Client: The target is a cupin from Streptomyces. Its site combines a helical face with an exposed strand, and my starting point is a 68-residue minibinder.

Target: MQTSDNGARHLEELALFLSVHWDRGPGILWPDQDHPACRANATEVDLAVLGAELSAVLGAVVRVTRGVPDAPGQVRGGPDSARTLVRQVSRGGGWTLGPGTGSVPAEPFHCRLRAGELLYVPPGRAWTAELSAAARYLLIRVESAG

Starting binder: MKKIIPVRVFKLDSKKYTYSFRFRASKDKTLGDIVLDLLKIVSNLEPGLYLIEFEADGVTYSLTKKVD

Computed backbone of the complex, before any changes:
Amino acid sequence: MQTSDNGARHLEELALFLSVHWDRGPGILWPDQDHPACRANATEVDLAVLGAELSAVLGAVVRVTRGVPDAPGQVRGGPDSARTLVRQVSRGGGWTLGPGTGSVPAEPFHCRLRAGELLYVPPGRAWTAELSAAARYLLIRVESAG
Amino acid sequence: MKKIIPVRVFKLDSKKYTYSFRFRASKDKTLGDIVLDLLKIVSNLEPGLYLIEFEADGVTYSLTKKVD
Repeated sequence: MQTSDNGARHLEELALFLSVHWDRGPGILWPDQDHPACRANATEVDLAVLGAELSAVLGAVVRVTRGVPDAPGQVRGGPDSARTLVRQVSRGGGWTLGPGTGSVPAEPFHCRLRAGELLYVPPGRAWTAELSAAARYLLIRVESAG
Repeated sequence: MKKIIPVRVFKLDSKKYTYSFRFRASKDKTLGDIVLDLLKIVSNLEPGLYLIEFEADGVTYSLTKKVD
């Protein structure tokens, strides 16, 4: 699989976004570039390639999976110790991050994602979403190296 | 009357953030108008890849700009 110039630049913008948000709260990225893993014809190989490429750039284990709704248009996930980028691939919807586990209450975070946008989910935050029918999304999990 | 938008600009492979300022915008500017203004400001910086972070309606948005 060959990464295009746009794909290479997309890795750089993801790395920059993650570096800025790594120990901060949630935020939305409007990416300038795209990657083969985000195309309509993306294969599982394309997803694995994105994970491997981003792993190399970050020096961390990165796993990319397709999101699976709990019911049509309804998503639940986390809380997770990994840092997660939610990539809205098609359609869109409303996303909500809960206060997280344990200590000081954090304000709920609410946003809408349109196709192509990414949401950063800090570790320890659960999420829910109400999405358009047949919406697709990716979970890009960045794990600590042990 | 104007509104104040906190902005931070980060450069790839640099300090955690490179530049911080408060952008003054007329209240009738749309989010898209604000983005265009911020892109113009950043386009005058040294070559590099920048993340432009701003806060609007309680939400933190980021976008990138490659300066050649």

How do they meet?

Consultant: Binder strand 4 pairs backbone to backbone with target I28 and W30. Binder L49 and L51, on strand 3, lie against the target helix around L16, while binder helix residues L31 and V35 touch target W30. These structures and all the binding changes are computational predictions, not observations.

Client: What happens to binding if we go with T64I and K66R?

Consultant: It is predicted to improve. On strand 4, isoleucine gives up threonine's hydrogen bond to target E13, still touches that residue, and also reaches L29 and D32. Binder R66 forms a salt bridge with target E12 and rests against R9 despite their like charges. Either could outweigh the lost contacts of binder L51 with target V20 and binder F54 with target W30. Both enter the parent sequence, the best so far, on which variants are built.

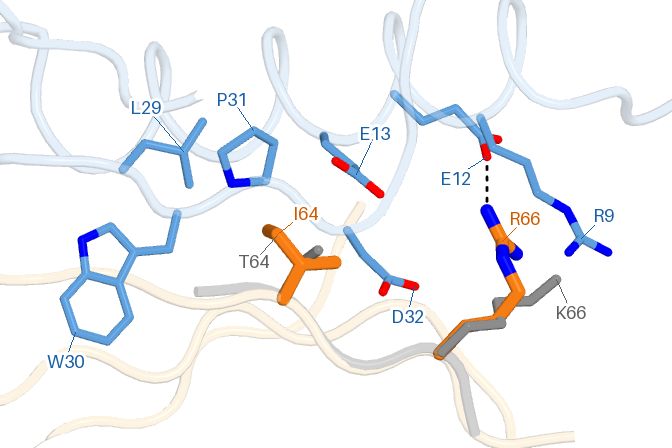
T64I and K66R, with old side chains gray, new ones orange, and target residues including R9, E12, E13, L29 and D32 blue. Throughout, dashed lines are the polar contacts of just the one model drawn; the description keeps to bonds found in a majority of the models.

Client: Do L31T and L51M improve complementarity at the interface?

Consultant: No, predicted binding worsens sharply. Binder T31 still touches target W30, and M51 adds target V20 to L16 and F17, although binder R66 stops packing against target R9. Those contacts hardly explain so large a drop; a polar helix residue or a more flexible side chain at 51 may be costly.

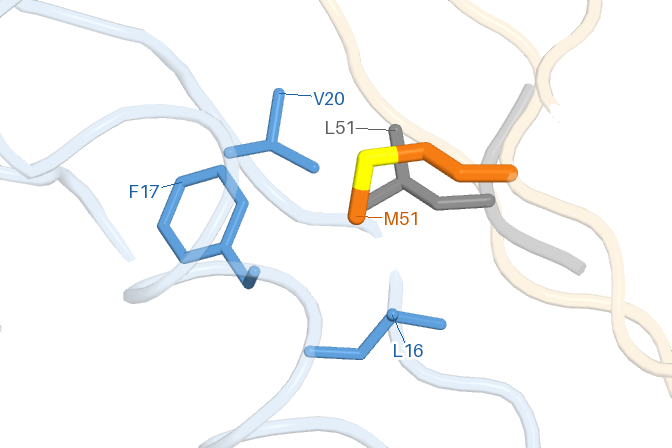
L51M beside target L16, F17 and V20.

Client: What is the expected outcome of L49V with R66K?

Consultant: Probably much diminished binding. In the parent sequence, L49 covers target E12 and L16, and R66 pairs with target E12. The variant has no reliable placement. Both side chains get shorter and may fall short of the helix, but I cannot separate their effects.

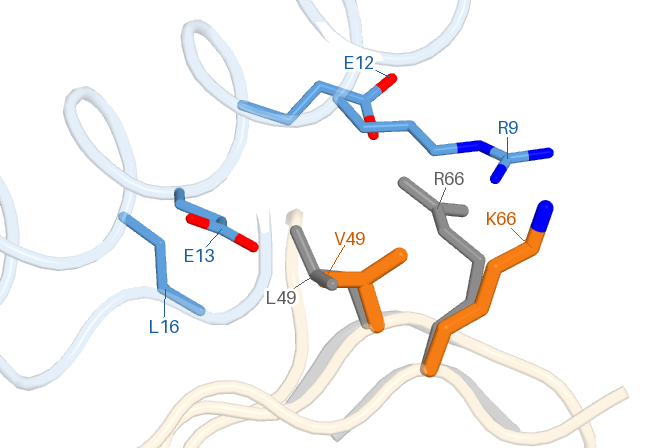
R66K and L49V near target R9, E12, E13 and L16.

Client: In what direction, if any, would L12E and D13G move binding?

Consultant: Upward, by prediction, so both join the parent sequence. Binder loop residue 12 trades packing against target E12 and L16 for a negative charge near that same glutamate. Binder position 13 has no stable contact before or after, while binder V59 picks up target F109. The loop's contacts do not explain the gain; perhaps glycine eases its turn.

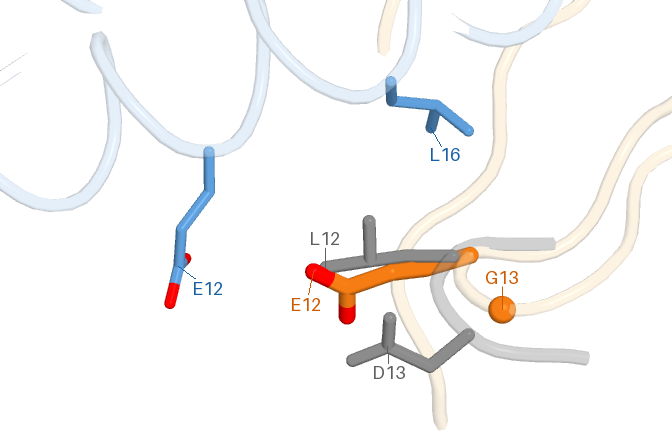
Binder L12E and D13G with target E12 and L16.

Client: Does the R8K, F10Y variant lose or gain affinity relative to the parent sequence?

Consultant: Neither gain nor loss is predicted. On strand 1, K8 escapes the like-charge encounter with target R24, and Y10 keeps target V20 while hydrogen bonding to R24. Both look favorable, yet together they bring no clear benefit and are not kept.

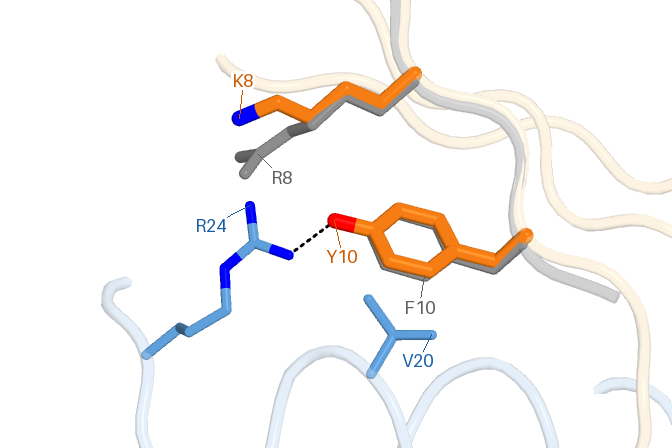
F10Y and R8K beside target V20 and R24.

Client: Is R8E with L31V an upgrade?

Consultant: No, a predicted downgrade. Binder E8 removes the repulsion from target R24 but only grazes it. V31 still meets target W30, but binder Y61 loses that ring. Thinner cover of the tryptophan may outweigh new hydrogen bonds from binder S62 to target H21 and between the backbones of binder I64 and target W30.

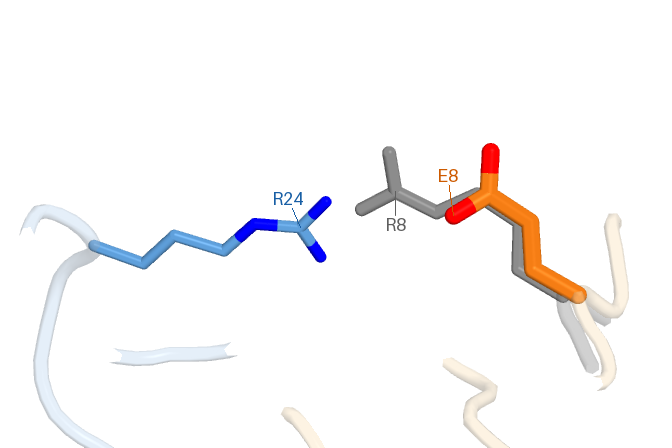
R8E near target R24.

Client: What happens to binding with E12R in the binder?

Consultant: Nothing really; the prediction is roughly unchanged. Repulsion from target E12 becomes a salt bridge, so charge at this loop position seems to matter little, perhaps because water screens it. The parent sequence keeps glutamate.

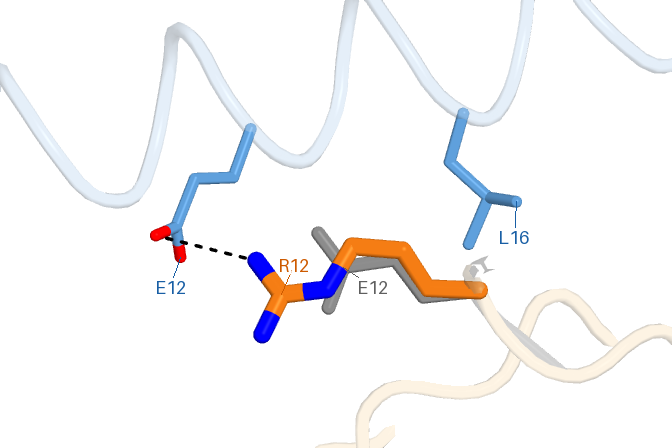
Binder E12R with target E12 and L16.

Client: Does L63Y improve the fit to the target?

Consultant: Yes, modelled binding improves, and Y63 is carried forward. This strand 4 residue touches target W30 before and after, but tyrosine's broad aromatic face plausibly suits the indole better. Binder F54 also regains W30 and binder E12 reaches target L16, though binder S62 loses target L29.

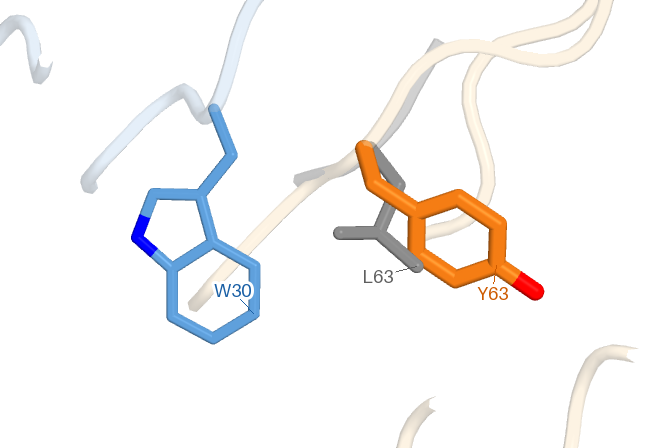
L63Y beside target W30.

Client: What should I expect from G32E and Y63P?

Consultant: Probably far weaker binding. Binder helix position 32, previously without a stable contact, forms a salt bridge with target R114. However, P63 only brushes target W30, and binder F54 loses it. Despite added contacts with target E13, H21 and C111, I suspect the lost ring and proline's poor fit in a strand dominate.

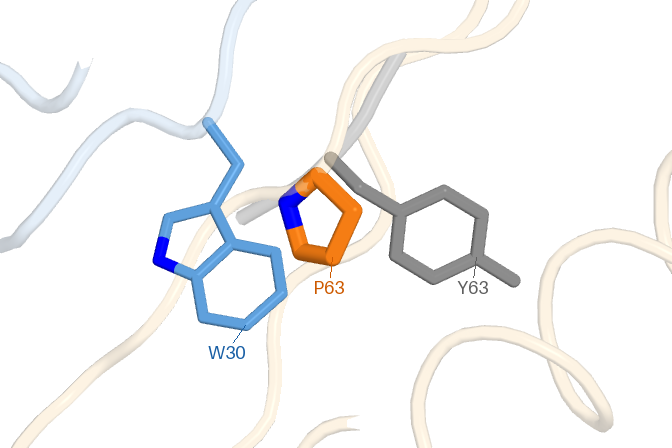
Y63P beside target W30.

Client: Which way, if any, would L51S and I64S move binding?

Consultant: Steeply downward in the prediction, with no dependable binding arrangement. In the parent sequence, L51 covers target L16, F17 and V20, and I64 meets E13, L29 and D32. Two small polar serines presumably leave much of that hydrophobic surface unmatched.

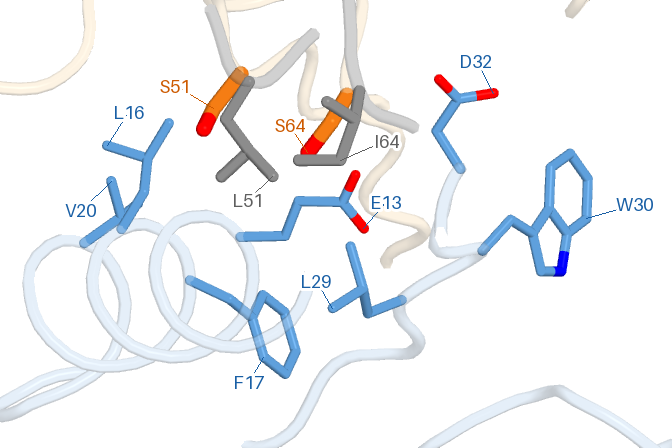
I64S and L51S laid onto the earlier design's pose, with target residues including E13, L16, F17, V20 and L29.

Client: Does Y63P alone lose or gain affinity?

Consultant: It loses a great deal of predicted affinity, so the damage does not require G32E. P63 still touches target W30, and binder I64 gains a backbone hydrogen bond to it, but binder F54 again loses contact. Proline lacks both an aromatic face and a backbone NH, so it may weaken the packing and the binder's own sheet.

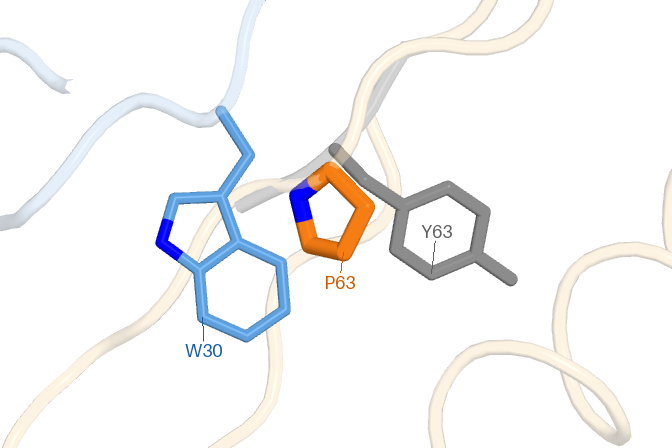
Y63P with target W30.

Client: Is R8F with I64L an upgrade?

Consultant: No, a computed downgrade. Binder F8 sheds the repulsion from target R24 without finding a stable partner. L64 exchanges target D32 for L16, and hydrogen bonds appear to target W30 and H21. Meanwhile binder E12 loses target L16 and binder F54 loses W30. Isoleucine may suit the strand better, though either substitution could be responsible.

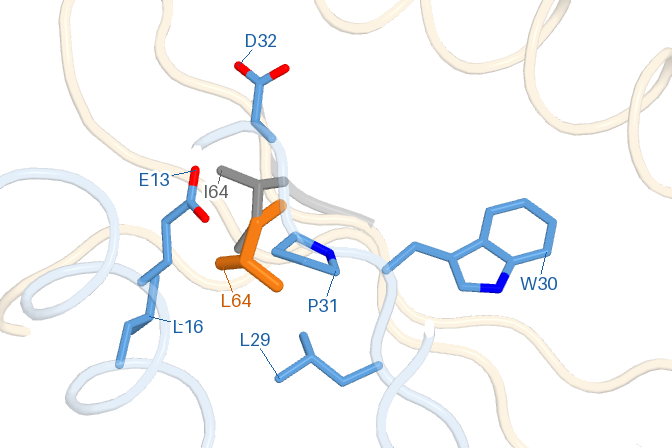
I64L among target E13, L16, L29, W30, P31 and D32.

Client: What happens if we go with L31F and L51E?

Consultant: Predicted binding gets much weaker, and no convincing complex emerges. In the parent sequence, L31 touches target W30 and L51 sits on L16, F17 and V20. Burying a carboxylate on that oily patch is the likeliest problem, although phenylalanine might also crowd W30.

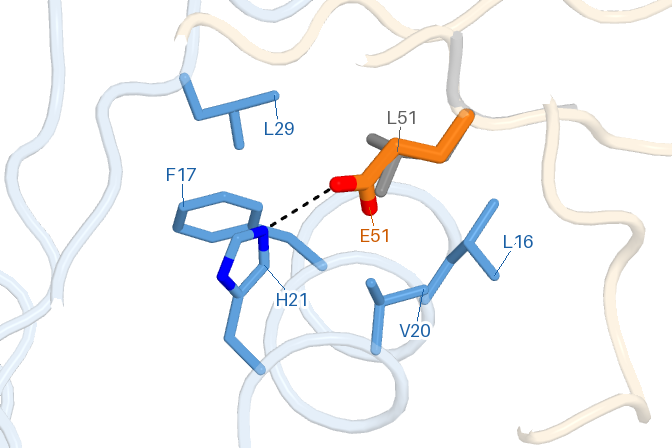
L51E with target L16, F17, V20, H21 and L29.

Client: Does V59I improve complementarity?

Consultant: No, predicted binding is about unchanged. The extra carbon on strand 4 adds target C111 to the existing I28 and F109 contacts. There seems to be room for it but little reward, so valine stays.

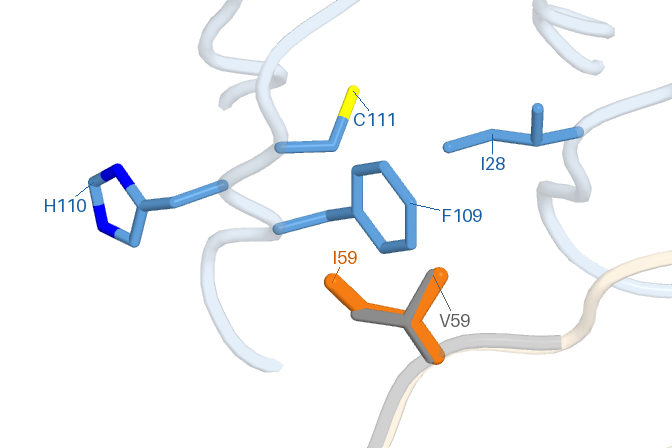
V59I near target I28, F109, H110 and C111.

Client: What is the expected outcome of binder E12K with V35F?

Consultant: Probably unchanged binding, so neither is kept. K12 turns repulsion from target E12 into a salt bridge and retains L16, again suggesting that charge here counts for little. On the binder helix, F35 meets target W30 as valine does, so a larger hydrophobic group appears tolerated.

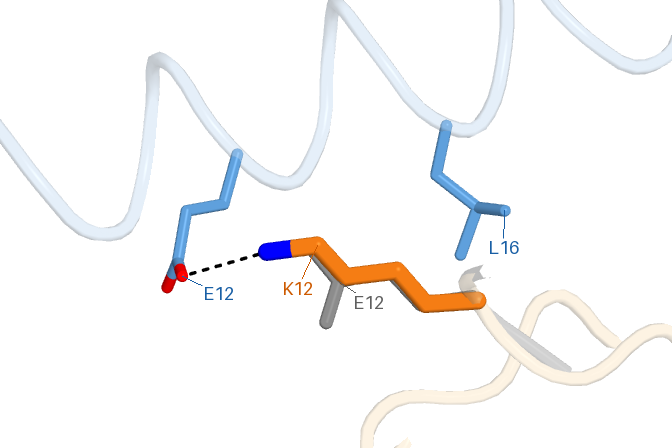
Binder E12K beside target E12 and L16.

Client: In what direction, if any, would V35D and I64Y move binding?

Consultant: Far downward, as modelled. Binder position 35 loses its hold on target W30. Y64 trades target D32 for L16 and P31 and hydrogen bonds to the backbone of E13. These additions do not rescue it: aspartate may disrupt the hydrophobic cluster around W30, tyrosine may be too bulky, or both.

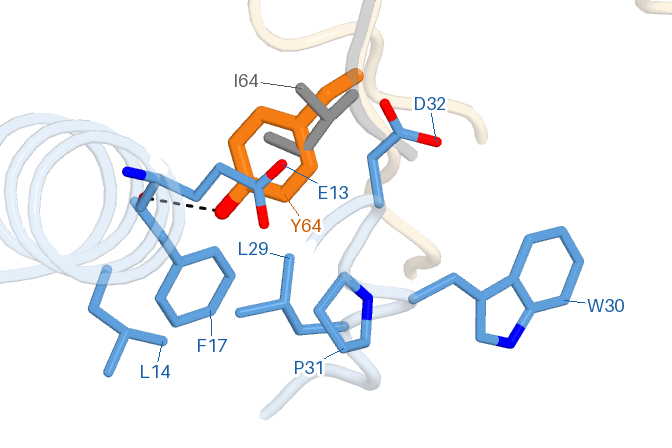
I64Y with target residues including E13, F17, L29, P31 and D32.

Client: Does the V35L, I64M variant lose or gain affinity?

Consultant: It loses predicted affinity. Binder L35 keeps target W30, while M64 swaps target D32 for L16 and P31. Hydrogen bonds form to target W30 and H21, but binder E12 loses L16. The contacts leave the decline unexplained, though it fits a preference for a beta-branched hydrophobic residue at 64.

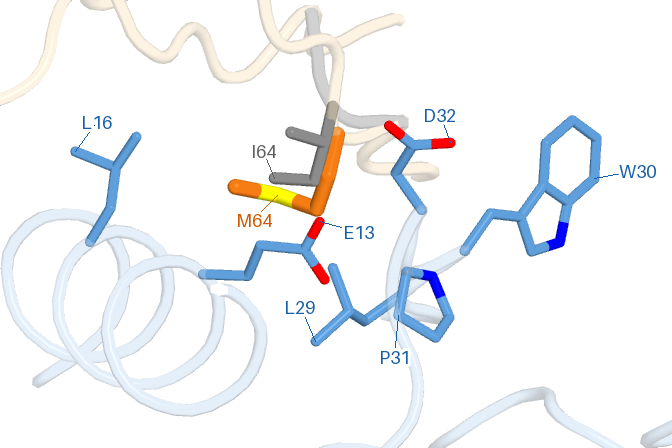
I64M among target E13, L16, L29, W30, P31 and D32.

Client: Which design comes out best overall?

Consultant: The one carrying L12E, D13G, L63Y, T64I and K66R. Its predicted binding is far better than the starting design's, and its interface is modelled with confidence.

Final binder: MKKIIPVRVFKEGSKKYTYSFRFRASKDKTLGDIVLDLLKIVSNLEPGLYLIEFEADGVTYSYIKRVD

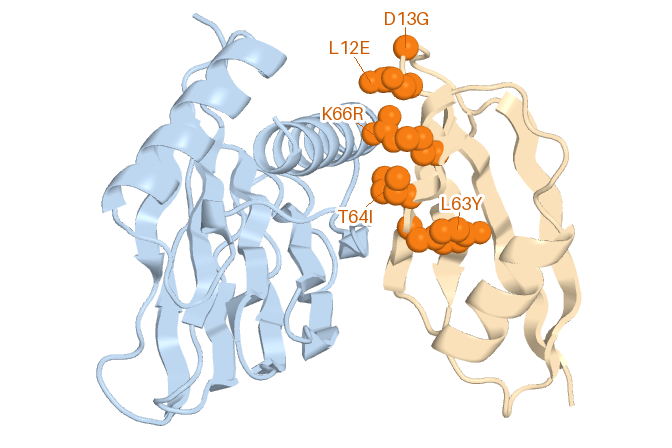
The whole final complex, with the target pale blue, the binder pale orange, and side chains that differ from the start as orange spheres.

Client: So what does this target want from a binder?

Consultant: The predictions favor a strand paired with target I28 and W30 through binder T60 and S62, flanked by hydrophobic packing. Around target W30, they favor binder L31, V35, F54, Y61 and especially tyrosine at 63, the only substitution that helps when made alone. Against the target helix, they favor binder L49, L51 and I64, with R66 reaching target E12, although that evidence comes from paired substitutions.

They disfavor proline at binder 63, variants with polar or charged residues at 31, 35 or 51, and shortening 49 and 66 together. Every variant replacing I64 also fares worse. Binder position 12 accepts either charge, and 59 takes valine or isoleucine. Extra salt bridges and hydrogen bonds do not reliably raise predicted affinity, so preserving the strand and its hydrophobic neighbors comes first.